User: The target is an aminotransferase class I/II-fold pyridoxal phosphate-dependent enzyme from Morganellaceae, possibly only one domain of it, and the binder is a 73-residue minibinder.
Target sequence: MTGIVREWLEQGEAEKLEQKKRRDAKARQKIVSRIFADLPHIAHPGGYFLWIPLPENVRCDAVISRLRAANIAVSPAESYAVTRDIPQAIRVAVSTLPYDDLESALMTVRDTIFYLMDL
Starting binder sequence: SPARRPLSLEEERERVREAARREGLDPERAADLVARLVSRINGAEITQFALEPSPRGVRLTLLVRDGREYTLD

Here is the predicted structure of the unmutated complex.
Amino acid sequence: MTGIVREWLEQGEAEKLEQKKRRDAKARQKIVSRIFADLPHIAHPGGYFLWIPLPENVRCDAVISRLRAANIAVSPAESYAVTRDIPQAIRVAVSTLPYDDLESALMTVRDTIFYLMDL
Amino acid sequence: SPARRPLSLEEERERVREAARREGLDPERAADLVARLVSRINGAEITQFALEPSPRGVRLTLLVRDGREYTLD
């Protein structure tokens, strides 16, 4: 009896945590969508990530270097597609910061890419 | 429009190996993760990948066309 009841309670707690994660991910993705409305990007409503393909004139290493100087760590990413031209991208995790800090960091990412596009 | 052929697994591994070298990460570990992740995605089309440091050396993240991520380290 106790093992079955305990299993039911643990399942209920897991479902609540999963729902909380989905709501949190949705909230973060709304911030992403707003800030990156004018840039191509790839995200998922339940995901904790953002992939930003870089324009052809924008180098991945330049983006990463400038963001690192602003204390924003992002990952270099590459197209896995079959083309011989390998478009560069960055991957941004959006899971850990408070929402206001996330918004500020994402605006810095966006502004850095716009700045480098115009050079 | 010209179609590009799919990469073989070895071509995919070499692409990731080269990226790992550029980032100062273990290239053979990264290539090993490709084979392991590709077997898990059961033929889904991979569109992008990212490499980052991890306590196990390297973390590989694959993005597939439907927008899902798959990660292993």
All the structures and binding outcomes we discuss are computed by a model; none has been measured.

User: Start with strand 2 of the binder. Would L63I help or hurt the interaction with the target?

Advisor: Hurt, by the prediction, and plainly so. In the start, the binder's L63 packs against the target's I42 and W51, and I63 still reaches both. Around it, the binder's A50 loses its packing on the target's R91, while A19 gains a touch on E78. Leucine and isoleucine are equally greasy and equal in size, so the likely difference is shape: isoleucine branches closer to the backbone. The start remains the running best.

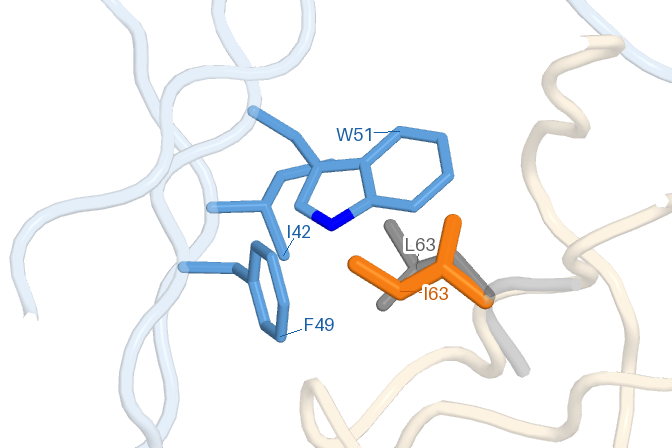
Close-up of L63I, with the old side chain in gray, the new one in orange and the target's I42, F49 and W51 in blue. Throughout, dashed lines are the polar contacts of just the one model drawn; the discussion ignores those that don't recur across predictions.

User: Now a double edit, one on helix 1 and one on strand 2. Does E12R/L63K damage binding to the target?

Advisor: It does; predicted binding suffers badly, and the model no longer settles on a placement it trusts. In the start, the binder's E12 hydrogen-bonds to the target's Y80 and packs on it, while L63 sits against I42 and W51. A lysine at 63 puts a positive charge beside greasy and aromatic target side chains, which probably costs something. With both edits made together, though, this variant can't say how the blame divides. Neither edit is kept.

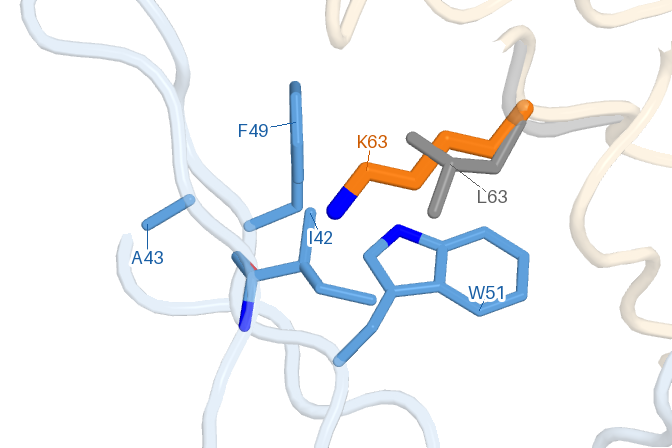
Close-up of L63K from the double edit, laid onto the earlier design's pose, near the target's I42, A43, F49 and W51.

User: I need a binder at least as good as the running best. Does the E52M variant clear that bar?

Advisor: No, it is predicted to fall far short, again without a trustworthy pose. E52, on strand 1 of the binder, hydrogen-bonds to the target's S75 and forms a salt bridge with its R91. Methionine carries no charge and can't replace either interaction, which is the likely reason for the loss. E52 stays in the running best.

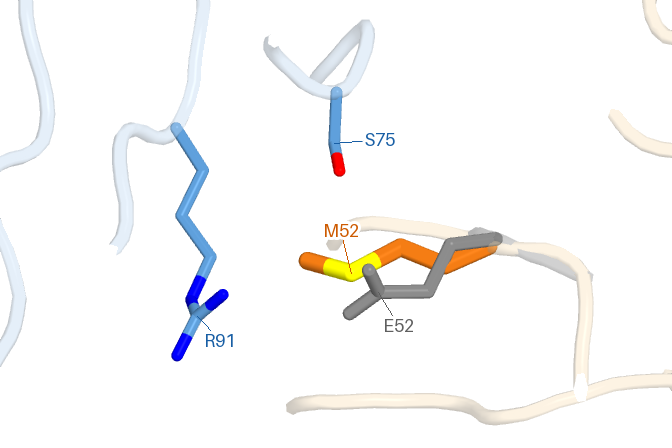
Close-up of E52M, laid onto the earlier design's pose, with the target's S75 and R91.

User: On strand 3, is complex formation with the target favoured or disfavoured by E69R?

Advisor: Disfavoured, strongly, in the model's view, and no confident complex emerges. The original E69 does several jobs at once: it packs on the target's F49 and W51, hydrogen-bonds to W51 and pairs its negative charge with the positive R91. Arginine reverses that charge, so attraction to R91 probably becomes repulsion. The running best is still the start.

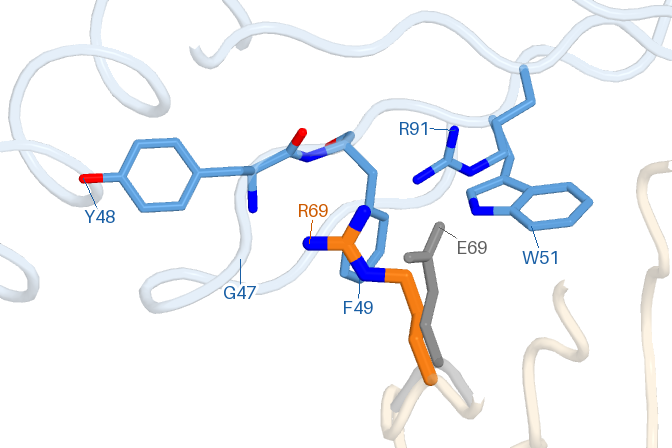
Close-up of E69R, laid onto the earlier design's pose, near the target's G47, Y48, F49, W51 and R91.

User: Back on strand 1, how's binding affected by A50E?

Advisor: Negatively, and by a wide margin, according to the prediction; the pose is lost as well. The binder's A50 is a small residue packed against the target's W51, A77 and R91. Glutamate could in principle suit R91, so charge alone doesn't account for the result. More likely, the larger, charged side chain doesn't fit where a small one lay close to W51 and A77. A50 stays.

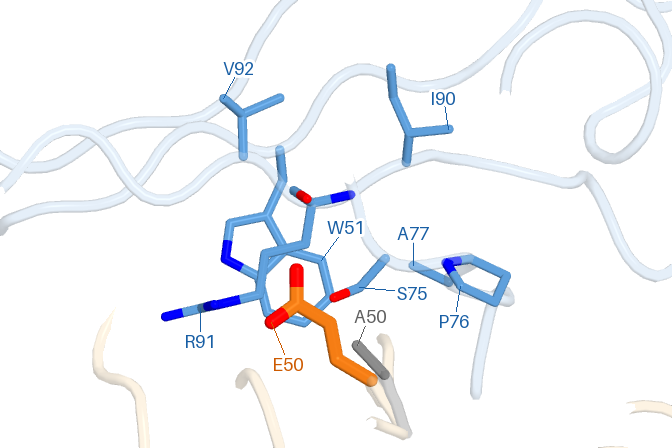
Close-up of A50E, laid onto the earlier design's pose, among the target's W51, S75, P76, A77, I90, R91 and V92.

User: What is the expected binding outcome of V16Y, on helix 1?

Advisor: Probably much diminished binding, with no reliable pose. That is a large predicted effect for a residue that does little at the interface: in the start, V16 only grazes the target's Y80. Tyrosine is far bulkier than valine and may disturb its surroundings, but the contacts don't show how. V16 is kept, and the start is still the running best.

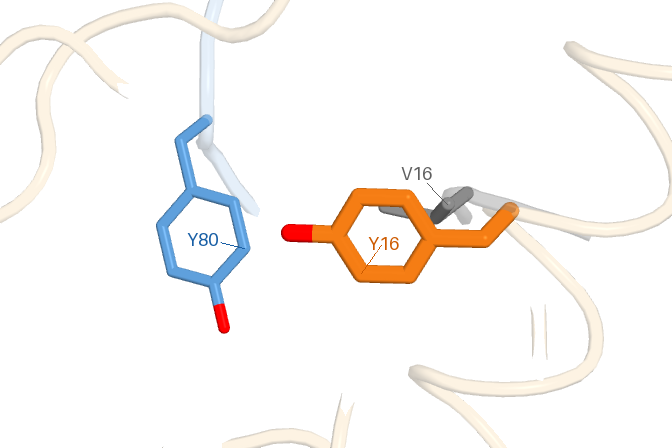
Close-up of V16Y beside the target's Y80.

User: Would F49M, on strand 1 of the binder, help or hurt the interaction with the target?

Advisor: Help, the model predicts, by a clear step. The binder's F49 packs on the target's E78 and Y80, and its backbone hydrogen-bonds to the backbone of E78. M49 keeps that backbone bond but loses the side-chain packing. Nearby, the binder's R4 now packs on Y80, and Q48 turns from E78 to S79, packing on it and hydrogen-bonding to it. The salt bridge between the binder's E52 and the target's R91 disappears. Methionine is slimmer and more flexible than phenylalanine, which may let the neighbours settle better. F49M is carried forward, so the running best is now the start plus F49M.

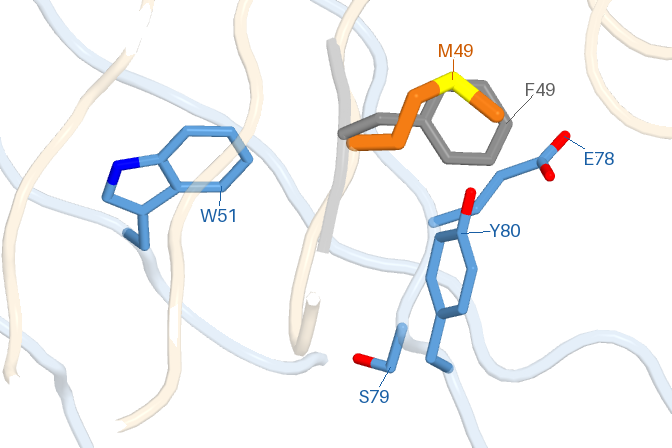
Close-up of F49M with the target's W51, E78, S79 and Y80.

User: Next door to it, does Q48F damage binding to the target?

Advisor: It does; binding is predicted to suffer, though the model still produces a complex, in a different pose. In the running best, Q48 packs on the target's I42, W51 and S79 and hydrogen-bonds to S79. F48 holds on to I42 and W51 and adds A77 and A89, but gives up S79 altogether. The extra greasy contact evidently doesn't make up for what is lost, perhaps because phenylalanine has no polar group to offer here. Q48 stays.

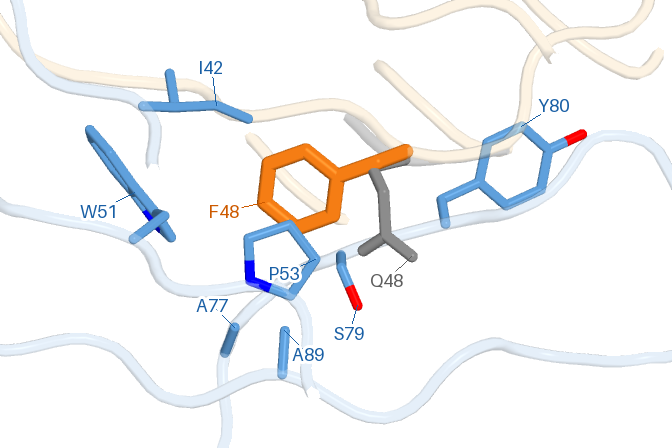
Close-up of Q48F, with the old binder laid onto the new pose, near the target's I42, W51, P53, A77, S79, Y80 and A89.

User: I need a binder at least as good as the running best. Does the P2M/I46L variant, with both edits in loops, clear that bar?

Advisor: No, it is predicted to fall short. P2 packs on the target's V82, and M2 only skims it. At the other site, L46 packs on Y80 just as I46 did. The wider change is around Y80, where the binder's R4 and E12 both lose their packing. Thinner contact with Y80 and V82 fits a weaker prediction, but the edits came together, so neither can be singled out. Both are dropped.

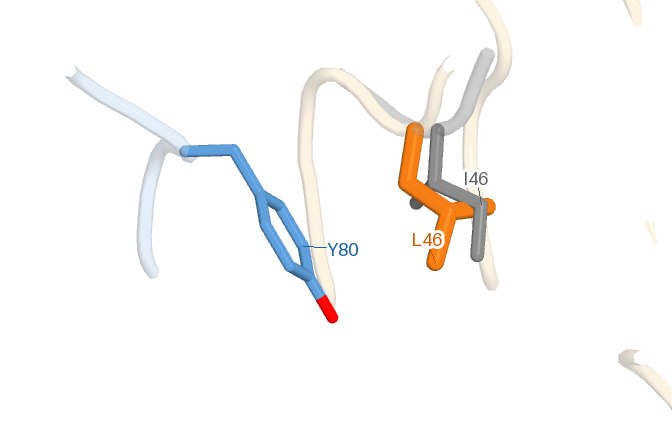
Close-up of I46L from the double edit, beside the target's Y80.

User: Is complex formation with the target favoured or disfavoured by Q48I?

Advisor: Disfavoured, and heavily, by the prediction, with no dependable pose. The Q48 it replaces packs on the target's I42, W51 and S79 and hydrogen-bonds to S79. Like phenylalanine, isoleucine can't make that hydrogen bond, a plausible part of the problem. It doesn't explain why isoleucine fares so much worse than phenylalanine did. The running best remains the start plus F49M.

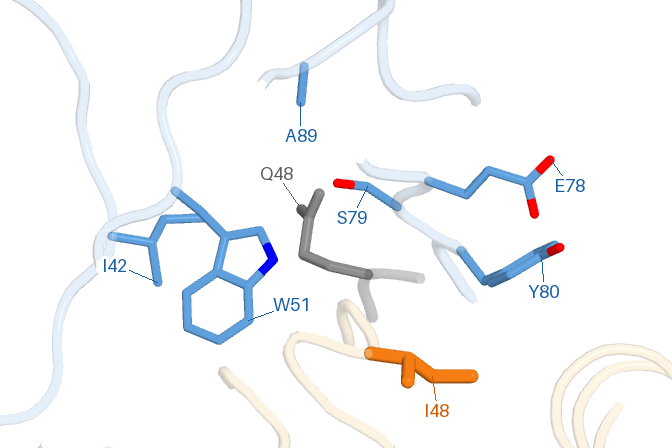
Close-up of Q48I with the target's I42, W51, E78, S79, Y80 and A89.

User: How's binding affected by P6A, in the loop ahead of helix 1?

Advisor: Positively, and by a large predicted margin. The contacts don't explain it. Neither P6 nor A6 has a steady contact with the target, and the tally elsewhere even shrinks: the binder's R4 lets go of Y80, and Q48 loses both its packing on S79 and its hydrogen bond to it. Proline restricts the backbone more than alanine does, so the benefit may lie in the binder's own loop, but that is only a guess. P6A is carried forward, joining F49M in the running best.

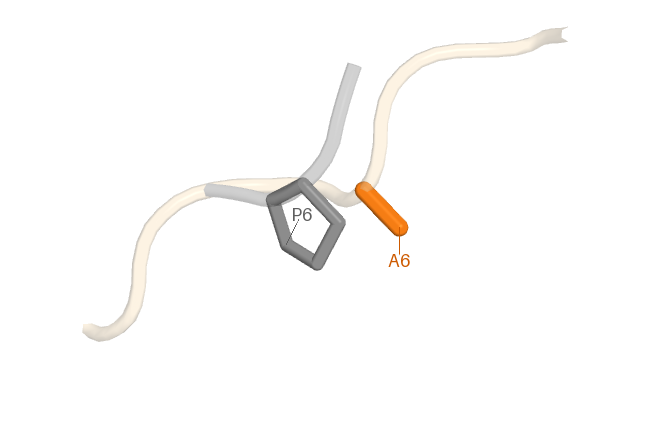
Close-up of P6A, where no target residue lies close enough to be drawn.

User: Now E23R/A30S, one edit on helix 1 and one on helix 2. What is the expected binding outcome?

Advisor: Probably improved binding, by a clear step. E23 packs on the target's P76. R23 keeps that packing and adds a salt bridge with E78 and a hydrogen bond to Q88. A positive side chain suits a spot near the negative E78, so the new contacts fit the gain. Position 30 has no steady contact with the target before or after. Even so, the edits weren't separated, so R23 can't be given sole credit. Both are carried forward, and the running best now holds F49M, P6A, E23R and A30S.

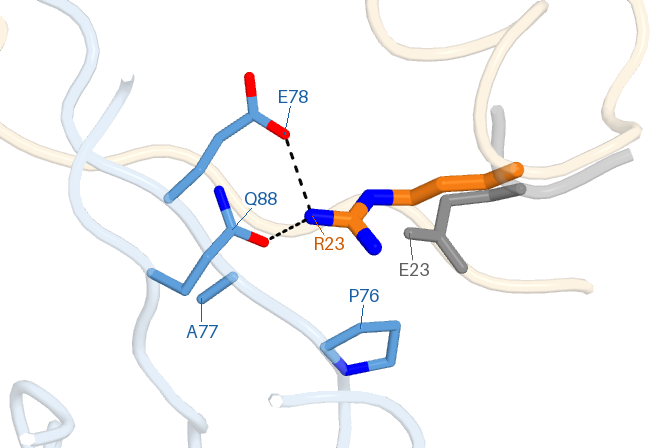
Close-up of E23R from the double edit, with the target's P76, A77, E78 and Q88.

User: Return to position 49. Would M49N help or hurt the interaction with the target?

Advisor: Hurt, severely, in the model's estimate. M49 now packs on the target's E78 and Y80, alongside its backbone hydrogen bond with E78. N49 keeps the backbone bond and gains a hydrogen bond to Y80, but no longer packs on E78. The neighbours lose more: the binder's E12 stops packing on Y80, and R15 loses both its salt bridge with E78 and its hydrogen bond to the backbone of Y80. Q48 picks up packing on S79. Asparagine is shorter and more polar than methionine, and probably fills this spot poorly. M49 stays.

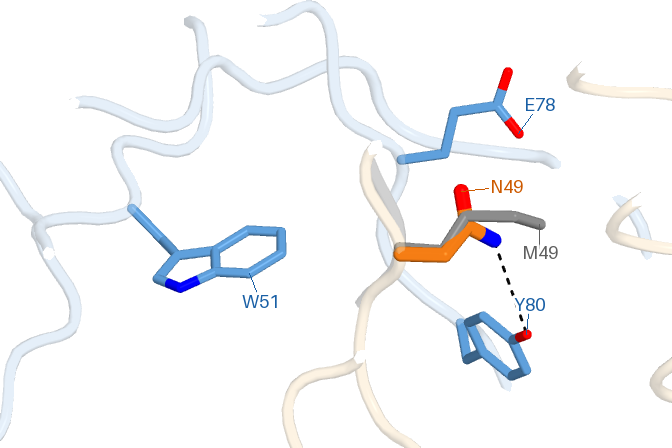
Close-up of M49N with the target's W51, E78 and Y80.

User: Does R15N/A50Y, on helix 1 and strand 1, damage binding to the target?

Advisor: It does; predicted binding drops sharply. R15 is a hub in the running best: it pairs with the target's E78, hydrogen-bonds to the backbone of S79 and Y80, and packs on Y80 and V82. N15 merely brushes Y80 and T83. Meanwhile Y50 trades A50's packing on A77 for S75 and R91, keeps W51, and hydrogen-bonds to S75. The binder's E52 loses its own bond to S75, R23 swaps Q88 for the backbone of P76, and L63 leaves F49. Asparagine is short and uncharged, so it can't replace the salt bridge, but the share owed to each edit is unknown. Neither is kept.

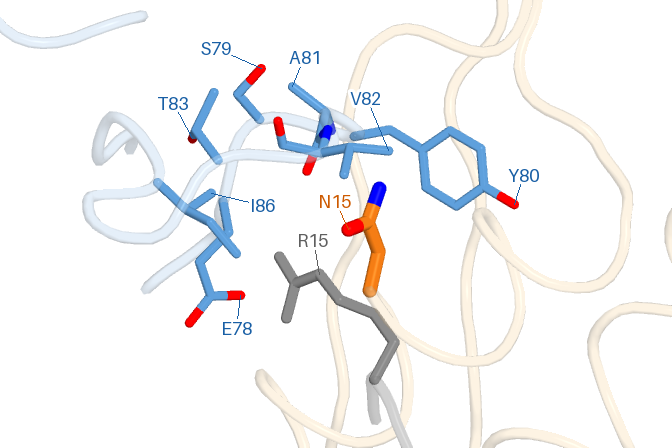
Close-up of R15N from the double edit, near the target's E78, S79, Y80, A81, V82, T83 and I86.

User: I need a binder at least as good as the running best. Does the R22K variant, on helix 1, clear that bar?

Advisor: Yes, it is predicted to match it, though not to beat it. R22 forms a salt bridge with the target's E78. K22 loses that and just grazes I86. The binder's R15 and R23 still pair with E78, which probably makes the third partner dispensable. With no gain to bank, the running best keeps R22.

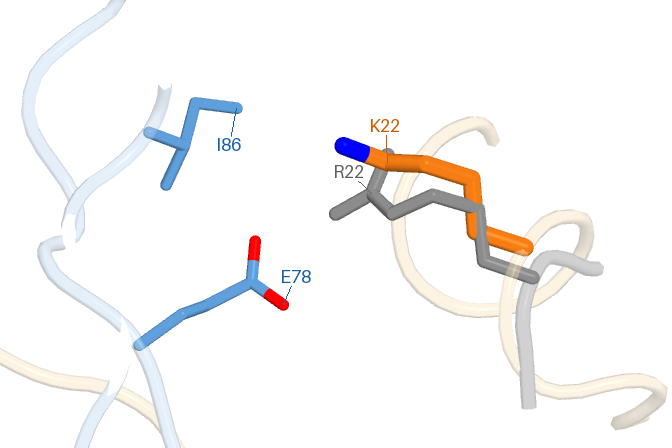
Close-up of R22K with the target's E78 and I86.

User: Is complex formation with the target favoured or disfavoured by L63K, this time on its own?

Advisor: Disfavoured, strongly, the model predicts, and without a convincing pose. L63 in the running best packs on the target's I42, F49 and W51. A charged lysine is a poor match for such a greasy, aromatic patch, the likely reason. This also shows that lysine at 63 is enough to spoil the prediction without E12R, at least in this later design. L63 stays.

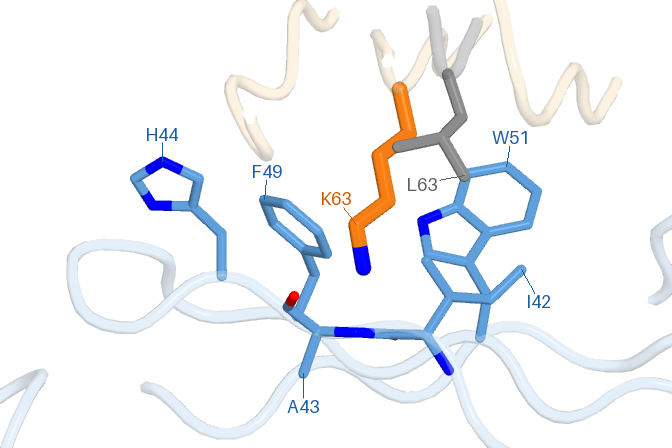
Close-up of L63K on its own, laid onto the earlier design's pose, near the target's I42, A43, H44, F49 and W51.

User: How's binding affected by M49F, which restores the starting residue at 49?

Advisor: Negatively, and by a large predicted margin. F49 keeps the backbone bond with the target's E78 and its packing on E78 and Y80, and even adds S79. Around it, the binder's R15 shifts off Y80 and V82 onto I86, R23 loses its hydrogen bond to Q88, and L7 gains packing on Y80. The bulky, rigid ring probably displaces neighbours that methionine accommodates. M49 is retained.

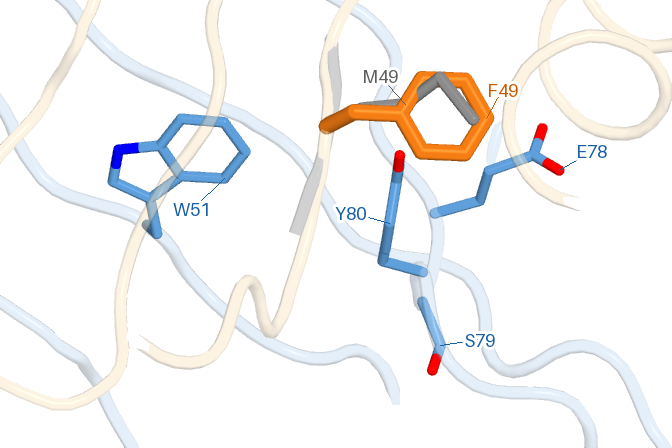
Close-up of M49F with the target's W51, E78, S79 and Y80.

User: And M49L: what is the expected binding outcome?

Advisor: Probably diminished binding, a plain loss rather than a drastic one. L49 makes the same listed contacts as M49: the backbone bond with the target's E78, and packing on E78 and Y80. The contacts therefore don't explain the drop. Leucine is shorter and branched, so a subtler difference in fit is possible. The running best is unchanged.

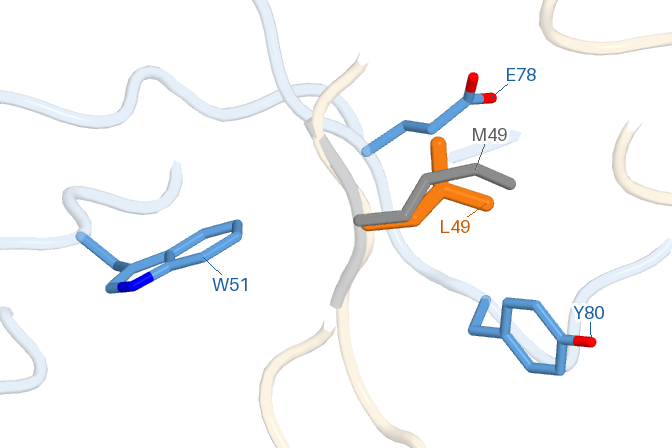
Close-up of M49L with the target's W51, E78 and Y80.

User: Which design comes out best overall, then?

Advisor: The one carrying F49M, P6A, E23R and A30S, which is predicted to bind far better than the start, with a confident modelled interface.
Final binder sequence: SPARRALSLEEERERVREAARRRGLDPERSADLVARLVSRINGAEITQMALEPSPRGVRLTLLVRDGREYTLD

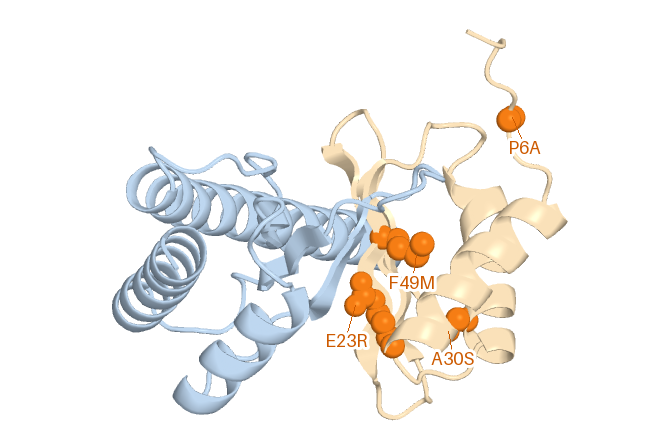
The whole final complex, with the target in pale blue, the binder in pale orange, and the side chains that differ from the start as orange spheres.

User: So what does this target want from a binder?

Advisor: The predictions favor three things: a greasy contact, well-placed charges and a close-fitting strand.

The greasy contact is L63, against the target's I42, F49 and W51. Keep leucine there; isoleucine is predicted to be worse and lysine far worse.

The charges must match the target's. Near R91 and S75, the binder wants acidic side chains: E69 pairs with R91 and bonds to W51, while E52 bonds to S75. Avoid arginine at 69 and methionine at 52. Near E78 it wants positive ones. R15 and R23 both pair with E78, though R15N was tried only with A50Y, and E23R only with A30S. Position 22 is more forgiving, since lysine does as well as arginine.

Strand 1 lies along the target's own strand, with the backbones of T47 and M49 bonded to Y80 and E78. Its side chains need care. At 49, methionine is favored over leucine, and by more over phenylalanine or asparagine. At 50, small alanine suits the space by W51 and A77; glutamate is strongly disfavored, and tyrosine was tried only alongside R15N. At 48, glutamine is favored over phenylalanine and isoleucine, though its hydrogen bond to S79 can't be essential, as the final design lacks it.

Finally, look beyond the contacts. P6A brings a large predicted gain without touching the target, and V16Y a large predicted loss at a site that barely meets it. Such positions deserve testing too, even when the interface gives no reason to expect a change.